# Fitting a minibinder to dienelactone hydrolase

A methionine sat on a helix in the middle of the site, its flexible, oily side chain within reach of both the binder's strands and its helix. It belonged to the target, a dienelactone hydrolase from Actinomycetota, possibly just one domain of it.

Target sequence: MASSILPACVSREFSCWATRKTSPVTVWLRALARQMHGECGGPGVGAVGMCFTGGFALAMMVDDVLLAPVLSQPSLPFALSKRHKRDLGISDEDLAQVKARCAAEPELRLLGLRFSNDRLSPPERFQHLKEELGDSFVAVEIDSSPGNEWGNRKAAHSVLTEDLKDEPGHPTKDALDQVLALFREKLLTN

Starting minibinder: MSKIKISVEPLESTEIDMGDGEKLYALTLKITIEVDGIKTDYTFILVIKASEGSPNLLELVKQ

Structure prediction before any mutation:
Amino acid sequence: MASSILPACVSREFSCWATRKTSPVTVWLRALARQMHGECGGPGVGAVGMCFTGGFALAMMVDDVLLAPVLSQPSLPFALSKRHKRDLGISDEDLAQVKARCAAEPELRLLGLRFSNDRLSPPERFQHLKEELGDSFVAVEIDSSPGNEWGNRKAAHSVLTEDLKDEPGHPTKDALDQVLALFREKLLTN
Amino acid sequence: MSKIKISVEPLESTEIDMGDGEKLYALTLKITIEVDGIKTDYTFILVIKASEGSPNLLELVKQ
Repeated sequence: MASSILPACVSREFSCWATRKTSPVTVWLRALARQMHGECGGPGVGAVGMCFTGGFALAMMVDDVLLAPVLSQPSLPFALSKRHKRDLGISDEDLAQVKARCAAEPELRLLGLRFSNDRLSPPERFQHLKEELGDSFVAVEIDSSPGNEWGNRKAAHSVLTEDLKDEPGHPTKDALDQVLALFREKLLTN
Repeated sequence: MSKIKISVEPLESTEIDMGDGEKLYALTLKITIEVDGIKTDYTFILVIKASEGSPNLLELVKQ
């Protein structure tokens, strides 16, 4: 698989386009999720977006079929300015719908994961999510500062994949367990 | 003016063992974003419980 980071990191046009163009791909993903639910049954679907696809799970929350949204190291738009660092990669209209859904469904949770030293996934974006969604947004921030006690490299980025340490008590393992707990709570209905 | 293309294709369908005999099914998607001929691949995962059997998640993308 080609590196998902290198070409996108240098493109200012890509960052601007991504903020304007995320809606078409998320409309398609929402349609797929509805079809999966209709054919498979169950209470609904979960979604895990990572890095450049992190914000897609947020945008999909406009549909009630999405019960377990996870944003792992959401990295778009690129953190090129104070405005971009806070930008959620979602239209004002879709964000308003997500906020309304969170208010109507107080048990709904959006889970966010990031390493604290990850400059591609700025803390300001999670702060903005908390401001907009309140208690519905659950942020899991893992220490990756130089010298951290967990052995996380300072460029750690991929919480659930490349930088995951499958060791009891490790905060990346705890983050994975929280994702699975969300899936159990929302997707496994007895 | 940049030319931007987005494509989505299924990469794999897997089981997630949740314990106690319960399973979830994950569809891993490759999302390719092309800007001015430069392609970058990204992962997105959809997860669902099935009421019966093992669902054919890979066929759903073709529809």

Nothing was measured at the bench: all structures and effects on binding were computed predictions.

The 63-residue binder had three strands and a short helix, and its third strand paired with the target's backbone at Gly46 and Val48. A script chose swaps in the binder, and each mutant was compared with the parent sequence, the best design up to that point.

## p.Ile31Val/p.Thr40Tyr/p.Ile48Val

Binder Ile31, on strand 2, touched target Thr53 and Phe56. On strand 3, Thr40 met target Ser4, and Ile48 lay against target Met36, His37, Cys40 and Val45.

Predicted affinity rose, and this mutant became the parent sequence. Val31 lost Phe56, Val48 lost His37, and Tyr40 found no lasting partner, so the contacts did not explain the gain.

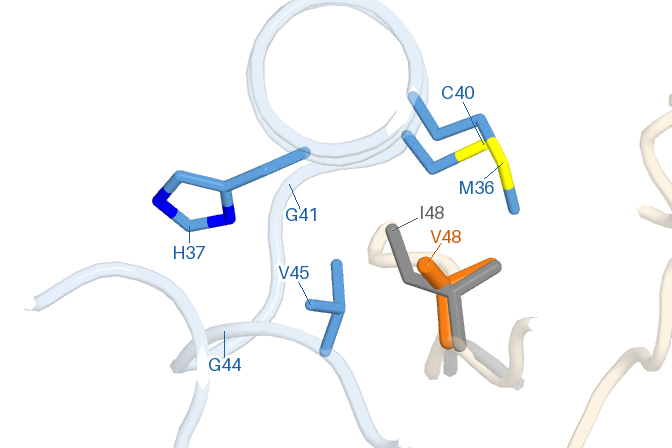
The p.Ile48Val swap, old side chain gray and new orange, with target Met36, His37, Cys40 and Val45 in blue. The close-ups each come from a single predicted structure, whose polar contacts are dashed; the discussion ignores those that don't recur across predictions.

## p.Lys23Leu/p.Leu24Phe/p.Ile45Val

On binder strand 2, Lys23 grazed target Leu188, while Leu24 nestled against target Phe183, Leu187 and Leu188. Ile45, on strand 3, touched target Met50.

The mutant ranked lower. Leu23 made no stable contact, Phe24 kept the same partners, and Val45 held its backbone hydrogen bond but lost Met50. The shorter valine or the bulkier ring may have fitted less well.

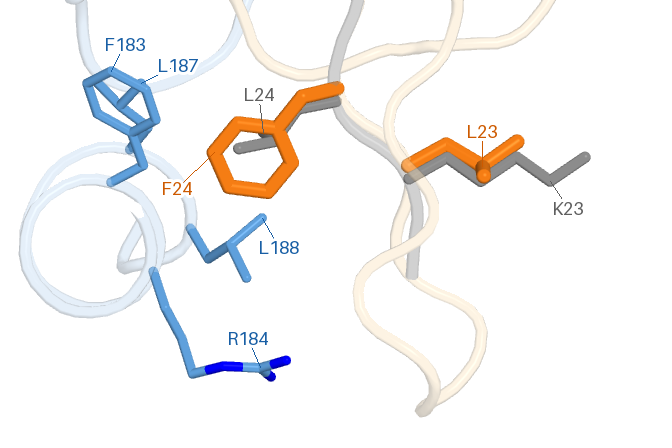
The p.Lys23Leu/p.Leu24Phe swaps beside target Phe183, Leu187 and Leu188.

## p.Glu22Gln/p.Leu24Glu/p.Leu29Ala/p.Gln63Phe

Along binder strand 2, Glu22 touched target Leu188, Leu24 covered the surrounding hydrophobic patch, and Leu29 met target Leu32. The terminal Gln63 brushed target Gln35.

Predicted affinity fell. Gln22 gained hydrogen bonds to target Thr189 and Phe63 reached target Trp28, but Glu24 kept only Leu188 and Ala29 lost contact. Giving up both leucines probably outweighed the additions.

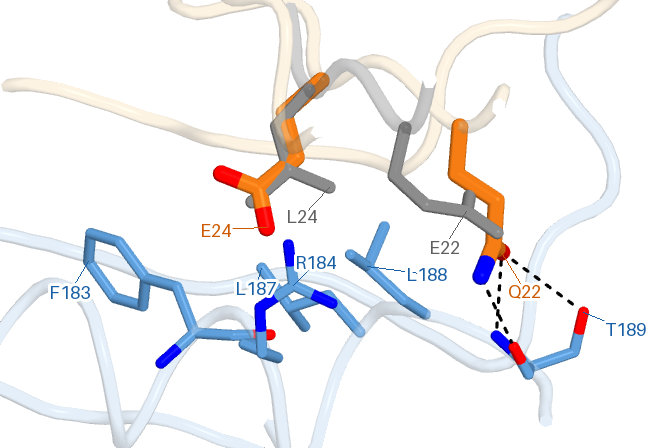
The p.Glu22Gln/p.Leu24Glu swaps near target Phe183, Leu188 and Thr189.

## p.Met18Thr/p.Ile33Leu/p.Phe44Leu/p.Val48Ser

Binder Met18, on strand 1, touched target Leu180, Arg184 and Leu188, and Ile33, on strand 2, met target Phe52. On strand 3, Phe44 filled a pocket including target Leu29, Thr53, Phe56 and Met60, while Val48 touched target Met36, Cys40 and Val45.

The ranking hardly moved, and the parent sequence stayed. Thr18, Leu44 and Ser48 all shed contacts, while Leu33 added target Phe14. That addition may have compensated, although it was not tested alone.

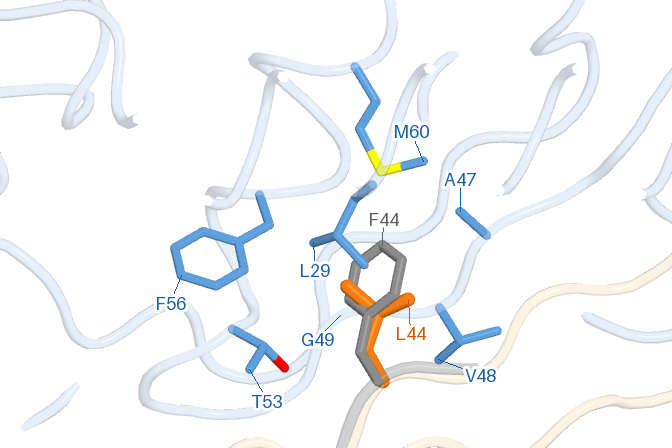
The p.Phe44Leu swap among target Leu29, Thr53, Phe56 and Met60.

## p.Ser2Arg/p.Glu22Val/p.Ala50Ile

Binder loop residues Ser2 and Ala50 skimmed target Glu13 and Cys40, respectively, and Glu22 rested on target Leu188.

Predicted affinity was essentially unchanged, so the swaps were dropped. Arg2 and Ile50 settled more fully against those partners, and Val22 kept Leu188. Extra packing at the margins apparently offered little.

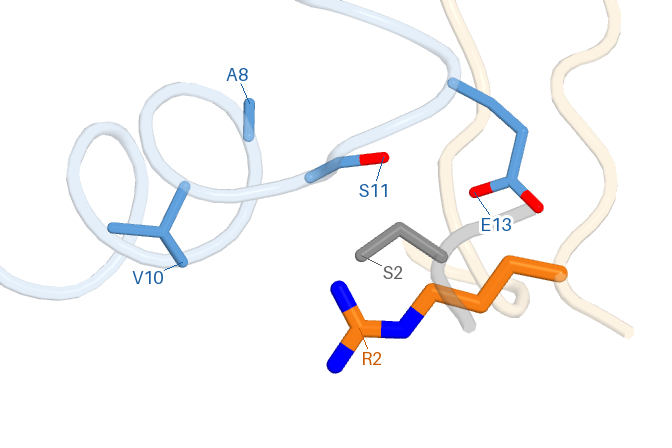
The p.Ser2Arg swap near target Val10, Ser11 and Glu13.

## p.Ile33Leu/p.Tyr40Thr/p.Gly53Asn/p.Leu60Arg

Binder Ile33 touched target Phe52, whereas Tyr40 and the loop residue Gly53 had no regular partners. Leu60, on the binder's helix, leaned on target Met36 and Glu39 and made a backbone hydrogen bond to Gln35.

This mutant ranked higher and became the parent sequence. Arg60 formed a salt bridge with Glu39, and Asn53 hydrogen-bonded to that glutamate's backbone. Leu33 kept Phe52, and Thr40 remained unengaged. Giving an acidic residue polar partners plausibly helped, though no single swap could take the credit.

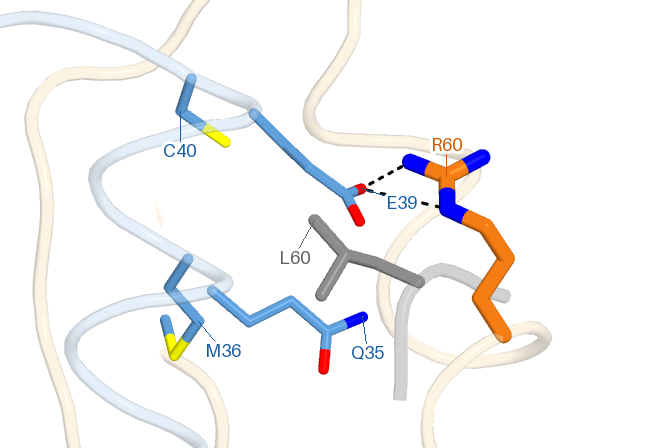
The p.Leu60Arg swap beside target Gln35, Met36 and Glu39.

## p.Ile6Ser/p.Tyr25Lys/p.Phe44Leu/p.Val47Ile

Binder Ile6, on strand 1, touched target Lys21, Thr22, Val25 and Phe52, and Tyr25, on strand 2, met target Met36. Phe44 occupied its pocket, and nearby Val47 paired with target Gly46.

The result was inferior by the score. Ser6 only grazed Val25, Lys25 left Met36, and Leu44 filled less of the pocket, while Ile47 preserved the pairing. Because Leu44 had appeared in a neutral mutant, the polar swaps seemed the likelier cause.

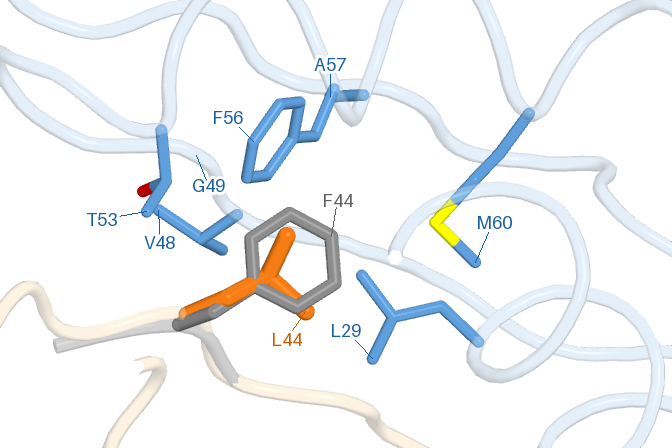
The p.Phe44Leu swap with target Leu29, Phe56, Ala57 and Met60.

## p.Val8Thr/p.Tyr42Phe/p.Ser54Met

Binder Val8, on strand 1, lay against target Val25 and Trp28, and Tyr42, on strand 3, against target Cys51 and Phe52. The loop's Ser54 brushed target Cys40.

Predicted affinity fell. Thr8 lost Val25 and Phe42 lost Cys51, although Met54 made firmer contact with Cys40. Thinner packing along the strands may have cost more than the loop gained.

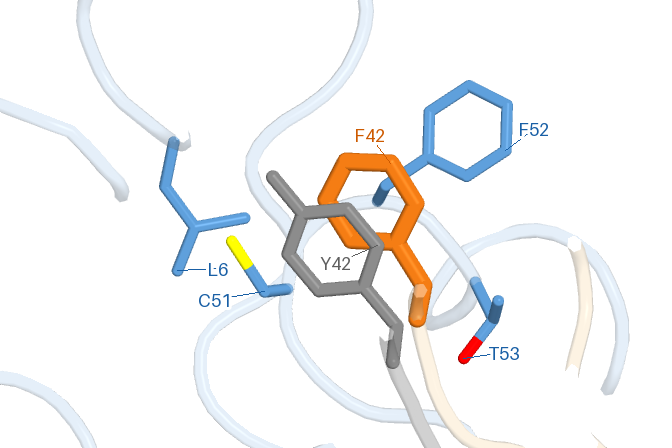
The p.Tyr42Phe swap beside target Cys51, Phe52 and Thr53.

## p.Lys30Arg/p.Phe44Leu/p.Leu46Ile/p.Leu57Ile

Binder Lys30, on strand 2, had no consistent partner. Phe44 sat in its pocket, its strand neighbour Leu46 touched target Leu32, Ala33, Met36 and Ala47, and the helix's Leu57 met target Met36.

The mutant ranked about level and was not kept. Arg30 stayed free and Leu44 lost target Met60, among other partners, but Ile46 reached that methionine and Ile57 added target Cys40. Neighbouring hydrophobic side chains seemed able to share the work.

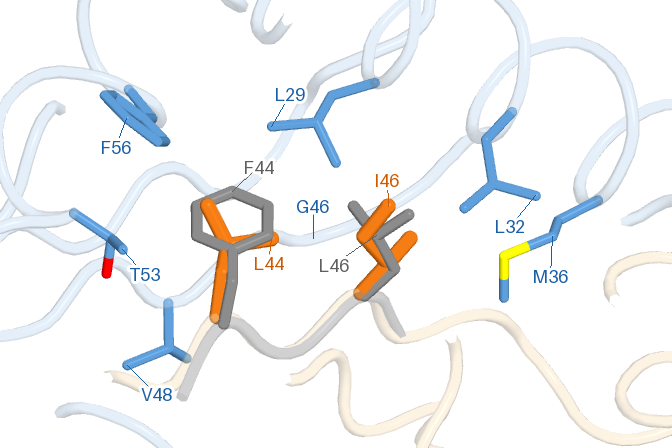
The p.Phe44Leu/p.Leu46Ile swaps among target Leu32, Met36 and Phe56.

## p.Lys23Asp/p.Leu24Asn/p.Asn53Glu/p.Leu57Tyr

Binder Lys23 bordered the target patch of Phe183, Leu187 and Leu188, which Leu24 covered. Asn53 bonded to target Glu39, and Leu57 touched target Met36.

Predicted affinity fell sharply. Asn24 scarcely reached Leu188, Asp23 and Glu53 had no stable contacts, and Tyr57 added target Cys40. Uncovering the oily patch probably hurt, and a new negative charge near Glu39 may have deepened the loss.

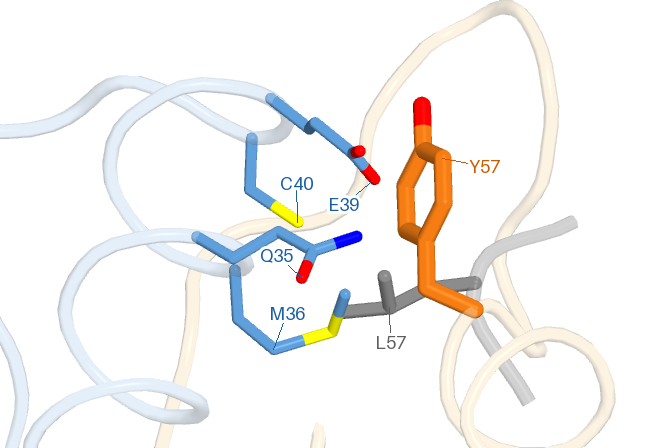
The p.Leu57Tyr swap near target Met36, Glu39 and Cys40.

## p.Val48Trp/p.Val61Trp

Binder Val48 sat against target Met36, Cys40 and Val45, while Val61, on the helix, touched target Leu32.

The pair ranked lower. Both tryptophans kept those partners, and Trp61 added target Trp28, but binder Tyr25, Leu27 and Leu46 all lost Met36. The large rings likely disrupted their neighbours' packing around the methionine.

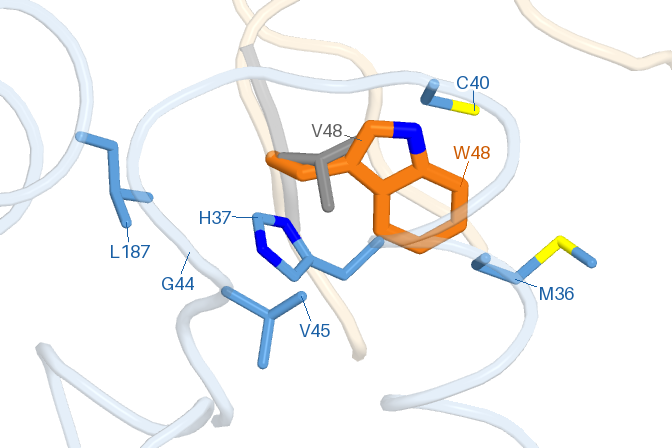
The p.Val48Trp swap beside target Met36, Cys40 and Val45.

## p.Val31Ile/p.Leu33Ala/p.Leu46Phe/p.Arg60Lys

Binder Val31 and Leu33 shared target Phe52, Leu46 lay against the helix bearing target Met36, and Arg60 paired with target Glu39.

By the score, this mutant was inferior. Ile31 shifted to target Val25, Leu29 and Phe56, Ala33 lost contact, Phe46 gained partners, and Lys60 kept the salt bridge. Reduced cover on Phe52 or crowding by the new ring could have been responsible.

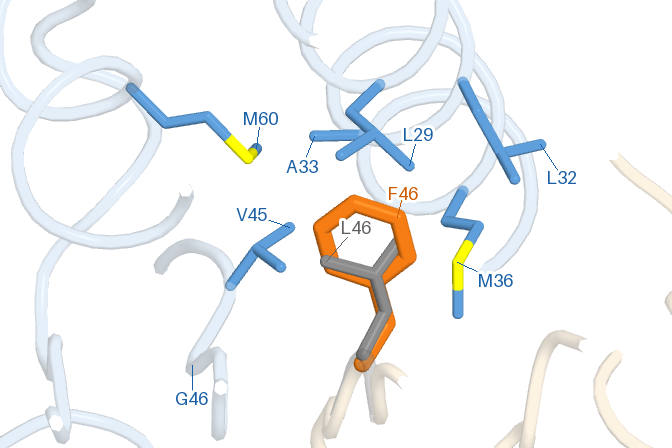
The p.Leu46Phe swap among target Leu29, Leu32, Met36 and Met60.

## p.Ile6Tyr/p.Arg60Asn/p.Val61Tyr

Binder Ile6 spanned target Lys21, Thr22, Val25 and Phe52. On the helix, Arg60 engaged target Glu39 and Val61 met target Leu32.

Predicted affinity fell. Tyr6 touched only target Pro24 and Val25, and Asn60 lost the salt bridge. Tyr61 added packing and a hydrogen bond to Glu39, apparently too little to offset the missing charge pair and poorer cover on Phe52.

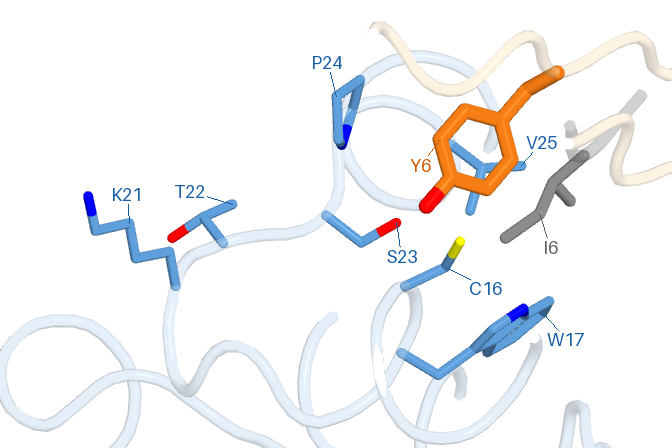
The p.Ile6Tyr swap near target Lys21, Thr22, Pro24 and Val25.

## p.Met18Glu/p.Leu29Tyr/p.Tyr42Ser/p.Asn53Leu

Binder Met18 lay across target Leu180, Arg184 and Leu188, and binder Leu29 touched target Leu32. Tyr42 covered target Cys51 and Phe52, while Asn53 bonded to target Glu39.

The combination ranked lower. Glu18 retained just a glancing contact with Leu188, and Leu53 lost the hydrogen bond. Tyr29 kept Leu32, and Ser42 traded Cys51 for a bond to the backbone of target Met50. Placing a charge on a largely oily surface was one plausible cost.

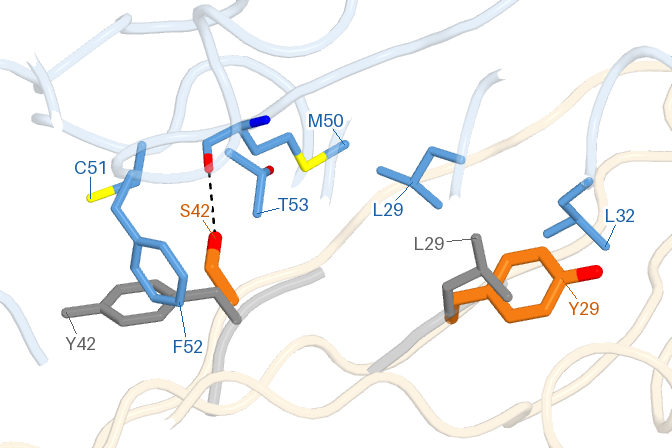
The p.Leu29Tyr/p.Tyr42Ser swaps with target Leu32, Met50, Cys51 and Phe52.

## p.Phe44Leu/p.Leu46Ile/p.Leu57Ile/p.Arg60Lys

Binder Phe44 filled its pocket, Leu46 and Leu57 touched target Met36, and Arg60 paired with target Glu39.

Predicted affinity held roughly steady, leaving the parent sequence in place. Ile46 again picked up target Met60 as Leu44 released it, Ile57 added target Glu39 and Cys40, and Lys60 maintained the salt bridge. Either positive side chain appeared workable there.

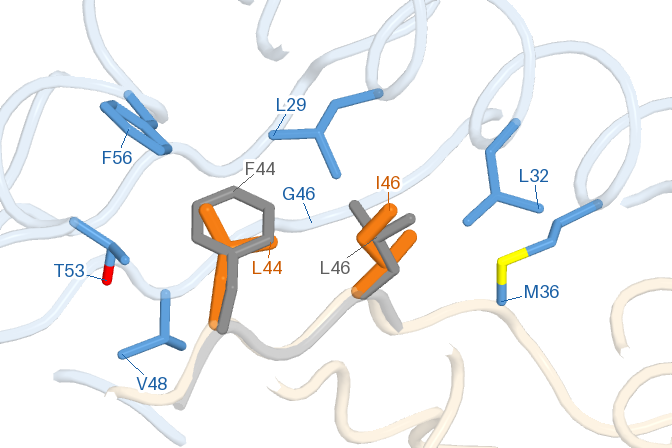
The p.Phe44Leu/p.Leu46Ile swaps beside target Leu29, Met36, Thr53 and Phe56.

## p.Ile4Val/p.Leu27Phe

Binder Ile4, on strand 1, rested against target Phe14 and Trp17, and Leu27, on strand 2, touched target Met36.

This mutant ranked below the parent sequence. Val4 lost both aromatic partners and merely skimmed target Val10, Ser11 and Arg12, while Phe27 added target Leu32. The lost aromatic packing was the most visible explanation, though extra bulk at position 27 could also have mattered.

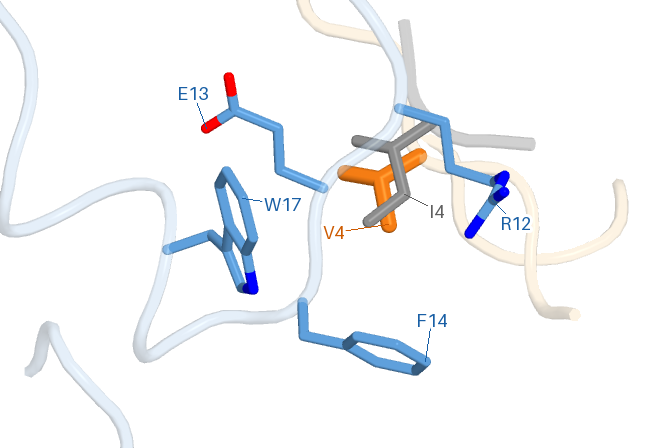
The p.Ile4Val swap near target Phe14 and Trp17.

## p.Tyr25Phe/p.Leu27Met

Binder Tyr25 and Leu27 both reached target Met36 from strand 2.

Predicted affinity rose, and both swaps were kept. Phe25 and Met27 retained Met36. Elsewhere, binder Pro10 gained target Trp28, and binder Leu29 gained target Trp28 and Leu29. Removing a hydroxyl and introducing a flexible, unbranched side chain may together have let the sheet settle against the target helix.

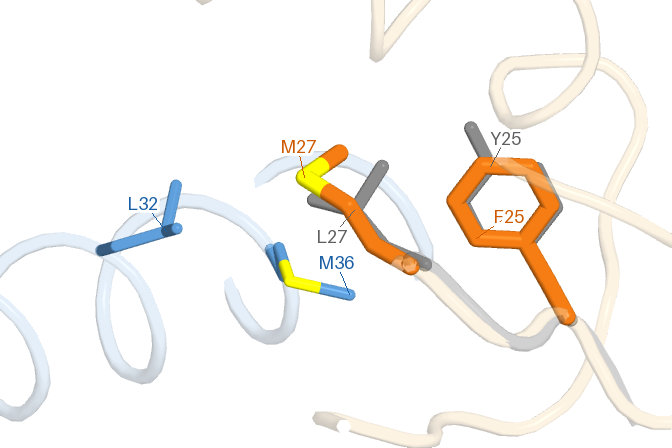
The p.Tyr25Phe/p.Leu27Met swaps beside target Leu32 and Met36.

## The resulting design

That last mutant was the best overall, ranking far above the start with a confidently predicted interface. It carried p.Tyr25Phe/p.Leu27Met/p.Ile31Val/p.Ile33Leu/p.Ile48Val/p.Gly53Asn/p.Leu60Arg, position 40 having returned to threonine.

Final sequence: MSKIKISVEPLESTEIDMGDGEKLFAMTLKVTLEVDGIKTDYTFILVVKASENSPNLLERVKQ

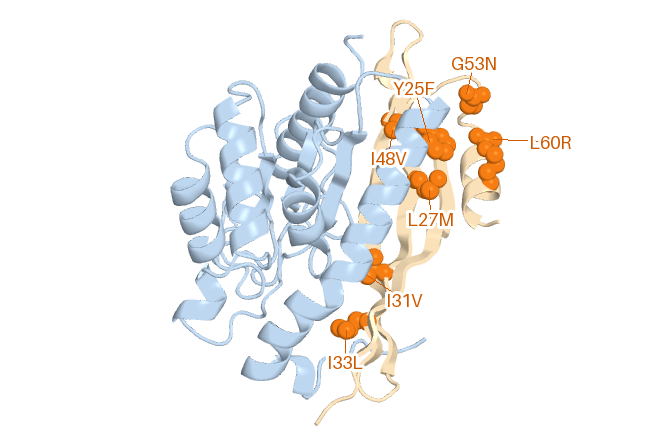
The final complex, with the target pale blue, the binder pale orange and side chains changed from the start as orange spheres.

## What this target wanted

The predictions favored a hydrophobic sheet built around backbone pairing of binder Ile45 and Val47 with target Val48 and Gly46. Binder Phe44 and Leu46 filled the adjoining space, where a leucine and isoleucine pair also seemed acceptable. Binder Phe25, Met27, Val48 and Leu57 surrounded target Met36.

Farther out, the favored designs kept binder Met18 and Leu24 on the patch around target Leu188, Ile4 against target Phe14 and Trp17, and Ile6, Val31, Leu33 and Tyr42 around target Phe52. Target Glu39 appeared to suit a positive charge at binder position 60 and a hydrogen-bond donor at 53.

Because swaps always came in groups, these preferences remained inferences. The predictions argued against polar or charged residues at binder positions 6, 18 and 24, alanine at 29 or 33, and large rings at 6, 24, 46, 48 or 61, even where a ring added contacts.